The target is a response regulator receiver from Saccharophagus degradans.

Target sequence: MYTIPDVTQPSAGPIPILIAEDDDDDRLLMQHVFERVFSLSRMHFVEDGQEVLDYLMGQGAYAESSLLEPKLIILDLNMPIISGKDVLLALKANAKYCHIPVVIYSTSDAKADIRWCYTNGAAGYIVKPASIQAMETALMTLGVYWGDLVRLP

Starting minibinder sequence: SEDNGFEFLFFMYEELKKKNIEQLEYRKRNLERVLEITKEFLEEAEEEEEEDEDDDDAEADIKYNAKLIKQIEKIIKYIEKLLKEKKKQ

Backbone model:
């Protein structure tokens, strides 16, 4: 209220974001940081690529859930069984979901991975930083880029 | 010769092109604030490395934040270009 008025329209409800990360420790850390940074959004964390697909399609554990379609998907590349690359391909090949921006969030800084992801429809690519502070600024950048997902101090 | 610019890039400017002048100005102001914060973290990491040369986390933060600063500056410049184009219409 005591900041700059938001003429771009904060949504009355939180903006849904789907986040896929299989490592328990990384997921807990991301959950902690993301909740601080994405104060205007609602995050749902899943643990593998199949769960991403189940969430979007309302299958498996989500078969009886009424879930909002995410406005953004944040996707780790290194997940077992169904990798982040497999998920990206599946989402971008599906006319129902190809409009949802997918940002890759990965430990890989390999130029081949980055280029492959963009060539195959990724909307962005973030190399996982080493510290909480760096993670906060990277995620603030993402949140500001994709809309009013954050409230800056 | 190996610019790590690809490590943290938002190649898909299509979302920015869809925004009106007010939305672009809002994003620019917020990105300028993130840029300030990132520069503060860079300065803190540089101070920590000077105090403890074996602080590998500080060295990694220096490299990461320097790259992030460059990316944020590129996004801001792109928004400035869009604003200039939209204000001419």
């Amino acid at each position: 209220m005591y900041t700059i008025p938001d003429v771009t329209q904060p949504s009355a409800g939180p903006i849904p974001i789907l986040i896929a990360e299989d490592d328990d420790d990384d997921r807990l850390l991301m959950q902690h940081v993301f909740e601080r940074v994405f104060s205007l959004s609602r995050m749902h964390f899943v643990e593998d690529g199949q769960e991403v697909l189940d969430y979007l399609m309302g299958q498996g554990a989500y078969a009886e859930s009424s879930l909002l379609e995410p406005k953004l998907i944040i996707l780790d590349l290194n997940m077992p069984i169904i990798s982040g690359k497999d998920v990206l391909l599946a989402l971008k090949a599906n006319a129902k979901y190809c409009h949802i921006p997918v940002v890759i969030y990965s430990t890989s800084d390999a130029k081949a991975d980055i280029r492959w992801c963009y060539t195959n429809g990724a909307a962005g690519y973030i190399v996982k930083p080493a510290s909480i502070q760096a993670m906060e600024t990277a995620l603030m950048t993402l949140g500001v880029y994709w809309g009013d997902l954050v409230r800056l101090p | 010769s190996e610019d790590n610019g690809f490590e943290f890039l938002f190649f898909m400017y299509e979302e920015l092109k869809k925004k009106n002048i007010e939305q672009l100005e809002y994003r620019k102001r917020n990105l300028e604030r993130v840029l300030e914060i990132t520069k503060e973290f860079l300065e803190e990491a540089e101070e920590e490395e000077e105090e403890d040369e074996d602080d590998d986390d500080a060295e990694a933060d220096i490299k990461y934040n320097a790259k992030l600063i460059k990316q944020i500056e590129k996004i801001i410049k792109y928004i400035e270009k869009l604003l200039k184009e939209k204000k001419k219409q």

All structures and binding outcomes described here were computed, not measured.

## Candidate 1: F8P

The first change, F8P, replaced a binder loop phenylalanine that rested against the target's I126, A138 and T141. Predicted binding dropped sharply compared with the starting design, which remained the parent.

The candidate could not be placed reliably on the target, so its contacts are unknown. Proline both removes the aromatic ring and restricts the backbone, and either could have unsettled the loop.

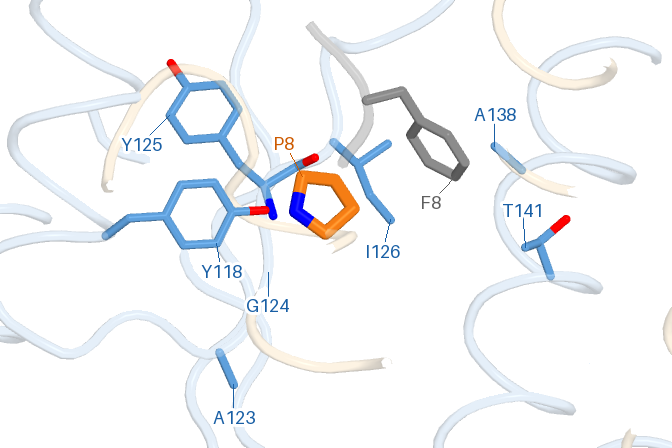
F8P laid onto the parent's pose, with the old side chain in gray, the new one in orange, and target residues including I126, A138 and T141 in blue. Dashes in these pictures mark polar contacts in a single prediction; only those that persist from model to model count as bonds in the text.

## Candidate 2: F11H

In the same binder loop, F11H swapped out a ring that lay against the target's Y118. Carrying this change, the binder was expected to attach less firmly than the parent.

H11 found no lasting partner, and the binder's L16 also lost touch with the target's Y145. Histidine is smaller and more polar than phenylalanine, which probably made it a poorer match for the tyrosine ring.

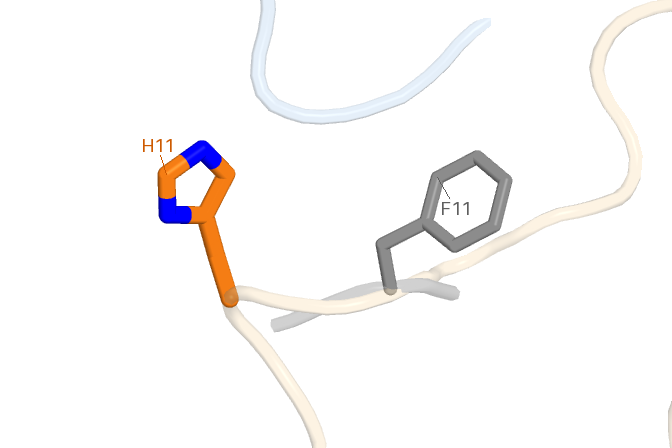
F11H, with the parent laid onto the new pose and no target residue near enough to be drawn.

## Candidate 3: E7F

E7F put an aromatic ring in place of a loop glutamate that only grazed the target's I114, Y125 and I126. It left the modelled hold on the target about as it was, and the parent was kept.

F7 merely brushed the target's I114, while the neighboring binder residue F8 lost contact with the target's I126. A hydrophobic side chain helps mainly when it gets buried, and this one apparently stayed too peripheral.

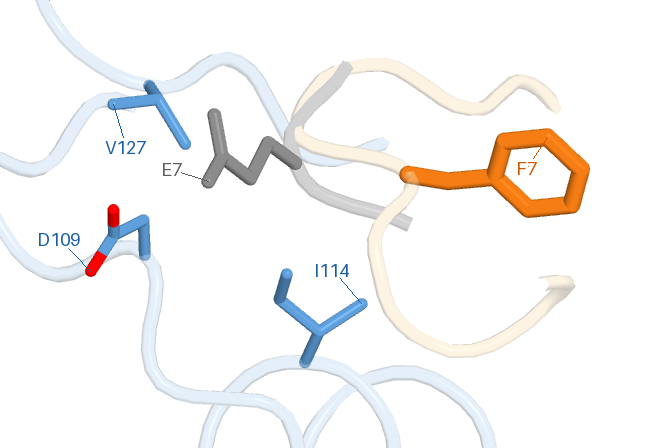
E7F with the target's D109, I114 and V127.

## Candidate 4: E44L

On the binder's second helix, E44L removed a glutamate that hydrogen-bonded to the target's Q133. The change appeared to diminish predicted affinity and was set aside.

L44 made no consistent contact. Elsewhere, the binder's R33 and N65 gained hydrogen bonds to the target's P153 backbone and T137, respectively, while its Y64 stopped packing against the target's V127. Leucine's side chain cannot hydrogen-bond to glutamine, and the gains seemingly did not cover the losses.

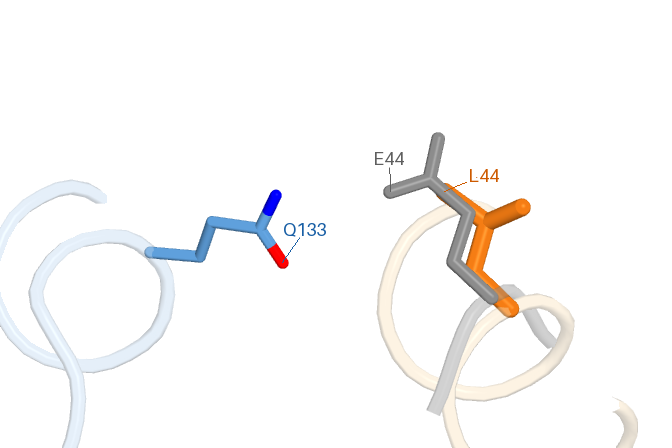
E44L beside the target's Q133.

## Candidate 5: R27W

R27W, also on the second helix, replaced an arginine that donated a hydrogen bond to the backbone of the target's Y145. In this mutant, computed binding was greatly diminished, so the parent stood.

No trustworthy bound arrangement emerged. A plausible reason is that slender, flexible arginine could reach a backbone carbonyl where a broad, rigid tryptophan could not fit.

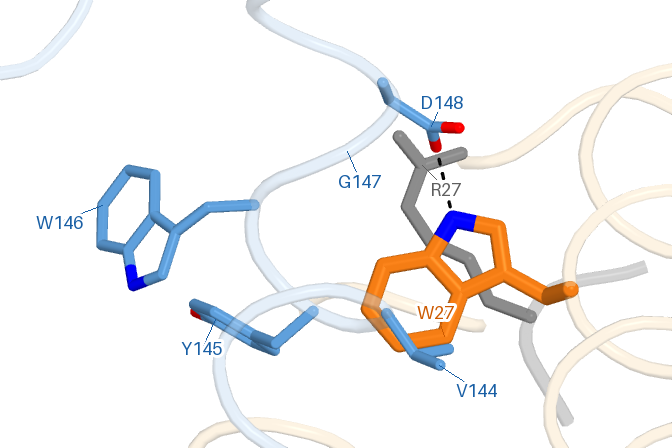
R27W with the target's V144, Y145, W146, G147 and D148.

## Candidate 6: I75V

I75V trimmed a single carbon from a third-helix residue that touched the target's Y145. With this change, predicted binding dropped, and the parent was retained.

V75 no longer kept contact with the target, although the binder's R33 gained a hydrogen bond to the target's P153 backbone. Valine was probably just too short to reach the tyrosine, a reminder that conservative changes can still open gaps.

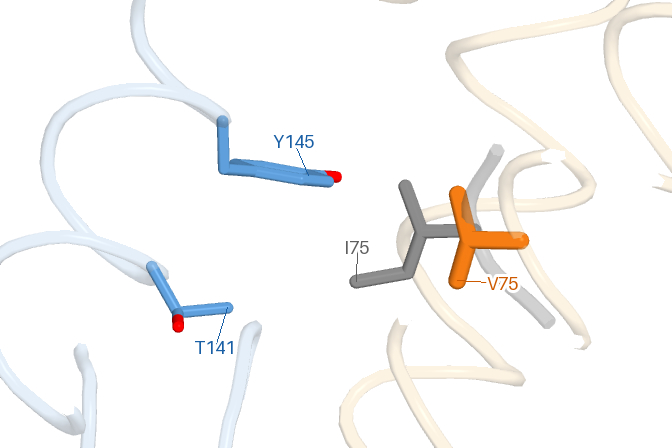
I75V near the target's T141 and Y145.

## Candidate 7: E15N

E15N altered a glutamate on the binder's first helix that had no persistent contact with the target. Carrying it, the binder was predicted to attach far less firmly, and the change was discarded.

The candidate's position on the target was uncertain, and the parent's contacts do not explain so large a loss. Asparagine favors helices less than glutamate and lacks its charge, so the damage may have begun within the binder's own fold.

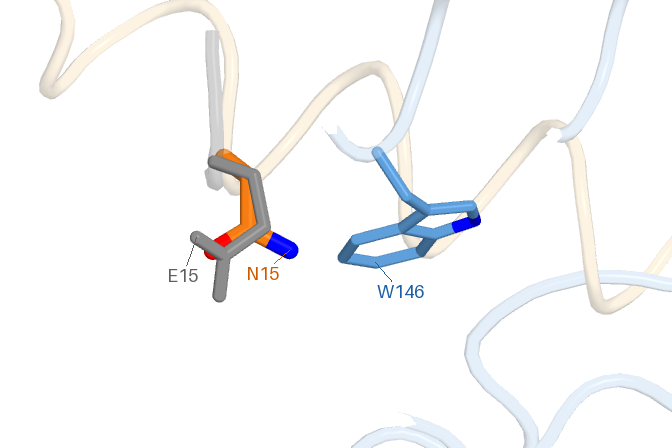
E15N laid onto the parent's pose, with the target's W146.

## Candidate 8: N65F

On the third helix, N65F replaced an asparagine that only skimmed the target's A134 and T137. The change left the modelled hold much tighter, and this candidate became the new parent.

F65 settled against the target's Q133 and A134. The binder's F11 also picked up the target's Y145, and its R33 hydrogen-bonded to the target's P153 backbone. Alanine's small side chain leaves room on a helix surface, and the ring likely filled space that asparagine had left open.

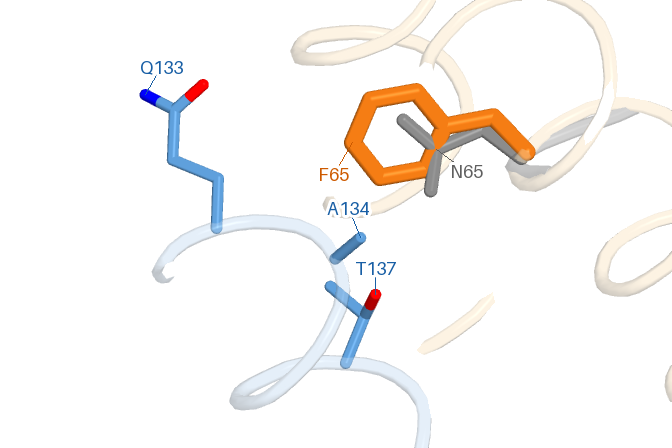
N65F with the target's Q133, A134 and T137.

## Candidate 9: N30K

With N65F now in place, N30K changed a second-helix asparagine that sat against the target's V144 and L152. It seemed to leave predicted affinity essentially intact and was not carried forward.

K30 touched the same residues, and the binder's F6 gained contact with the target's I114. Lysine's hydrocarbon stem could presumably supply similar packing while its charged tip stayed in water.

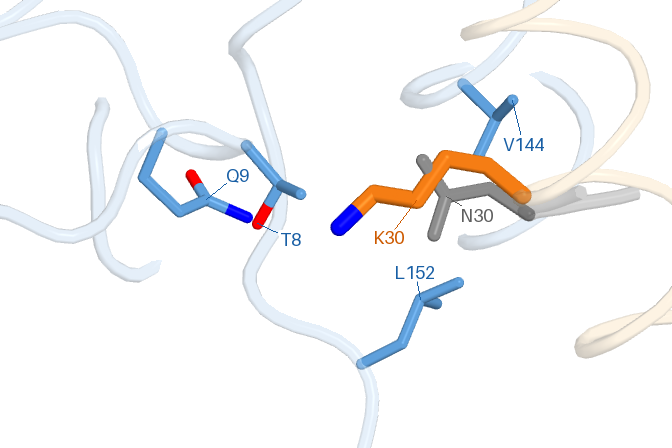
N30K with the target's T8, Q9, V144 and L152.

## Candidate 10: L31F

L31F enlarged the next residue on that helix, a leucine in contact with the target's V144. For this mutant, computed binding was roughly preserved, and the parent stayed.

F31 reached both V144 and Y145 on the target, while the binder's F6 and F8 gained contacts with the target's I126 and G124, respectively. There was apparently room for a ring here, but the extra contacts brought no clear benefit.

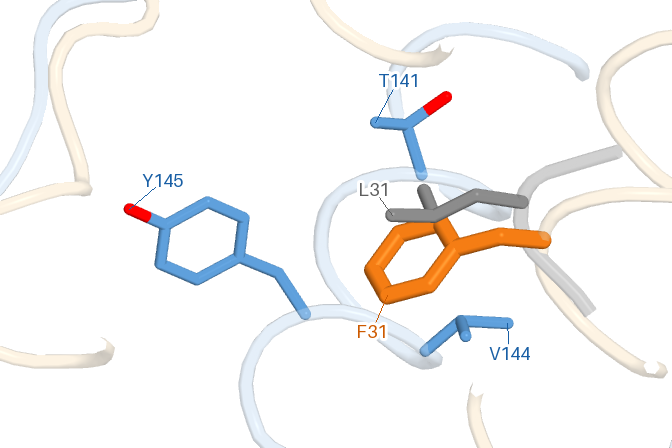
L31F with the target's T141, V144 and Y145.

## Candidate 11: V34I

V34I added one carbon to a second-helix valine nestled against the target's M140 and L152. Predicted binding fell with this change, so valine was kept.

I34 retained both partners, but its neighbors suffered. The binder's N30 came away from the target's V144, and its R33 lost both the target's L152 and the hydrogen bond to the P153 backbone. The site was probably already full, so extra bulk nudged the surrounding helix away.

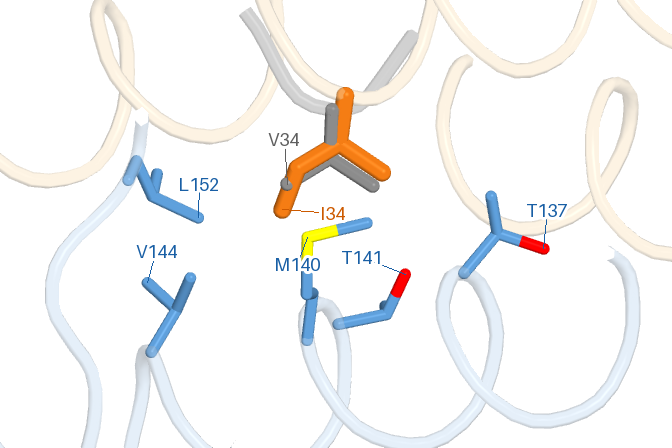
V34I among the target's T137, M140, T141, V144 and L152.

## Candidate 12: Y64Q

Y64Q replaced a third-helix tyrosine that hydrogen-bonded to the target's V127 backbone and pressed against V127, P129, A134 and A138. With glutamine there, the binder was expected to attach much less firmly, and the parent was unchanged.

Q64 kept the target's P129 and bonded to the A130 backbone instead. The binder's T38 gained contact with the target's T137, but its F41 lost that residue and its L68 lost the target's T141. A substitute hydrogen bond apparently could not make up for the broad surface and reach of the ring.

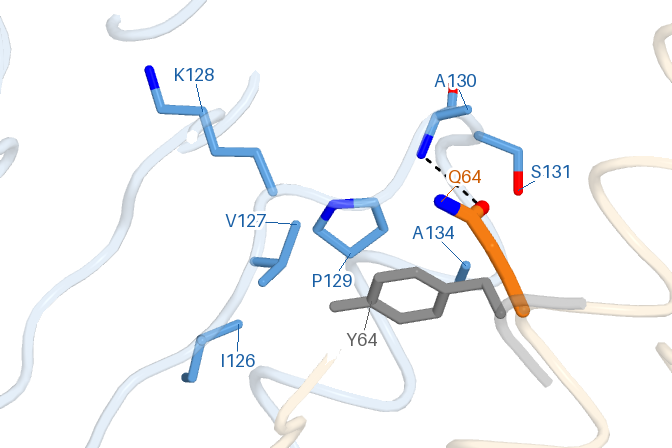
Y64Q with target residues including V127, P129, A130 and A134.

## Candidate 13: E7L

E7L revisited the binder's loop glutamate, which in this parent lightly touched the target's I114 and Y118. It left the predicted hold much as it was and was not adopted.

L7 made only glancing contact with the target's Y125, and the binder's R33 lost its bond to the target's P153 backbone. As with phenylalanine, the likely explanation is that this position had little surface to bury.

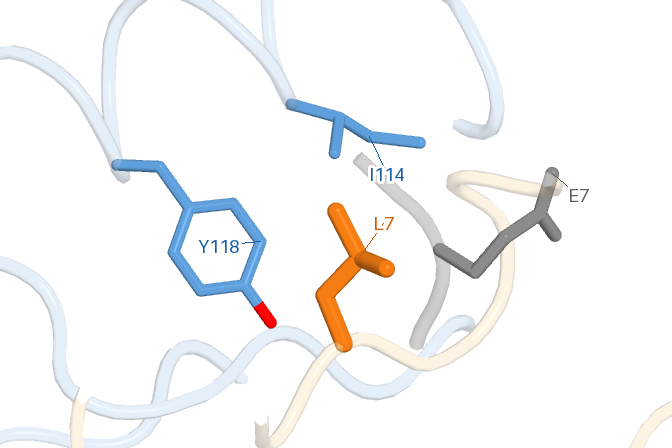
E7L, with the parent laid onto the new pose, near the target's I114 and Y118.

## Candidate 14: Y26R

On the second helix, Y26R replaced a tyrosine that leaned on the target's V7. The change appeared to enhance predicted affinity, and the candidate became the parent, carrying Y26R/N65F.

R26 formed a salt bridge with the target's D148. A long, positively charged side chain within reach of that aspartate was probably worth more than the tyrosine's contact near the target's N-terminus.

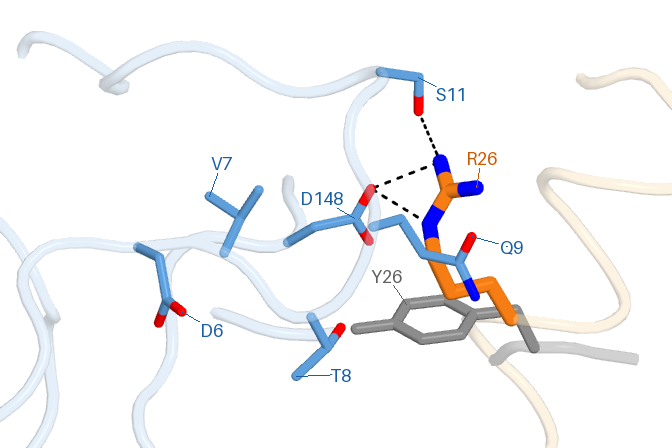
Y26R with target residues including D6, V7 and D148.

## Candidate 15: E15N

E15N was made again, this time in a parent whose first-helix E15 lay against the target's W146. In this mutant, modelled binding was greatly diminished, and the parent was kept.

N15 still touched the target's W146, but the binder's R27, E44 and Y64 lost their respective hydrogen bonds to the target's Y145 backbone, Q133 and V127 backbone. Such scattered losses, together with the earlier E15N result, suggest a change in the binder's shape or seating.

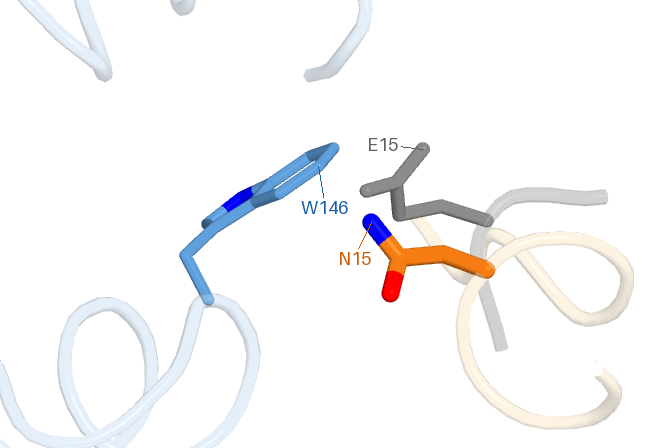
E15N beside the target's W146.

## What the predictions favor

The best design was candidate 14, Y26R/N65F, with a confidently modelled interface and far better predicted binding than the start.

Final sequence: SEDNGFEFLFFMYEELKKKNIEQLERRKRNLERVLEITKEFLEEAEEEEEEDEDDDDAEADIKYFAKLIKQIEKIIKYIEKLLKEKKKQ

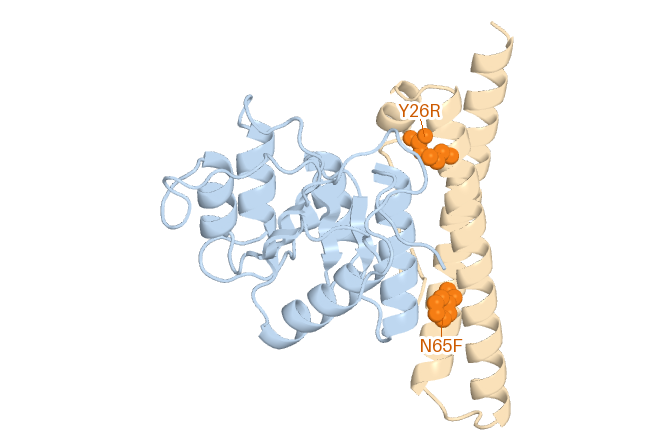
The final complex, with the target in pale blue, the binder in pale orange, and the changed side chains R26 and F65 as orange spheres.

The predictions favor a binder that covers the target's helix from Q133 to W146 with closely fitted, mostly hydrophobic side chains. At one end, that means aromatic rings around the target's A134: phenylalanine at binder position 65 and tyrosine at 64, which also bonds to the target's V127 backbone. Further along, size matters, with valine preferred at binder position 34 by the target's M140 and isoleucine at 75 by its Y145.

Around this core, the favored polar residues are the binder's R26 for the target's D148, R27 for its Y145 backbone, and E44 for its Q133. Binder positions 7, 30 and 31 tolerated the changes tried without a clear gain.

The predictions argue against enlarging the binder's V34, shortening I75, removing the ring of Y64, or trading R27 or E44 for hydrophobic residues. They also disfavor asparagine at 15, proline at 8 and histidine at 11, even though F8 and F11 were not among the final design's main contacts.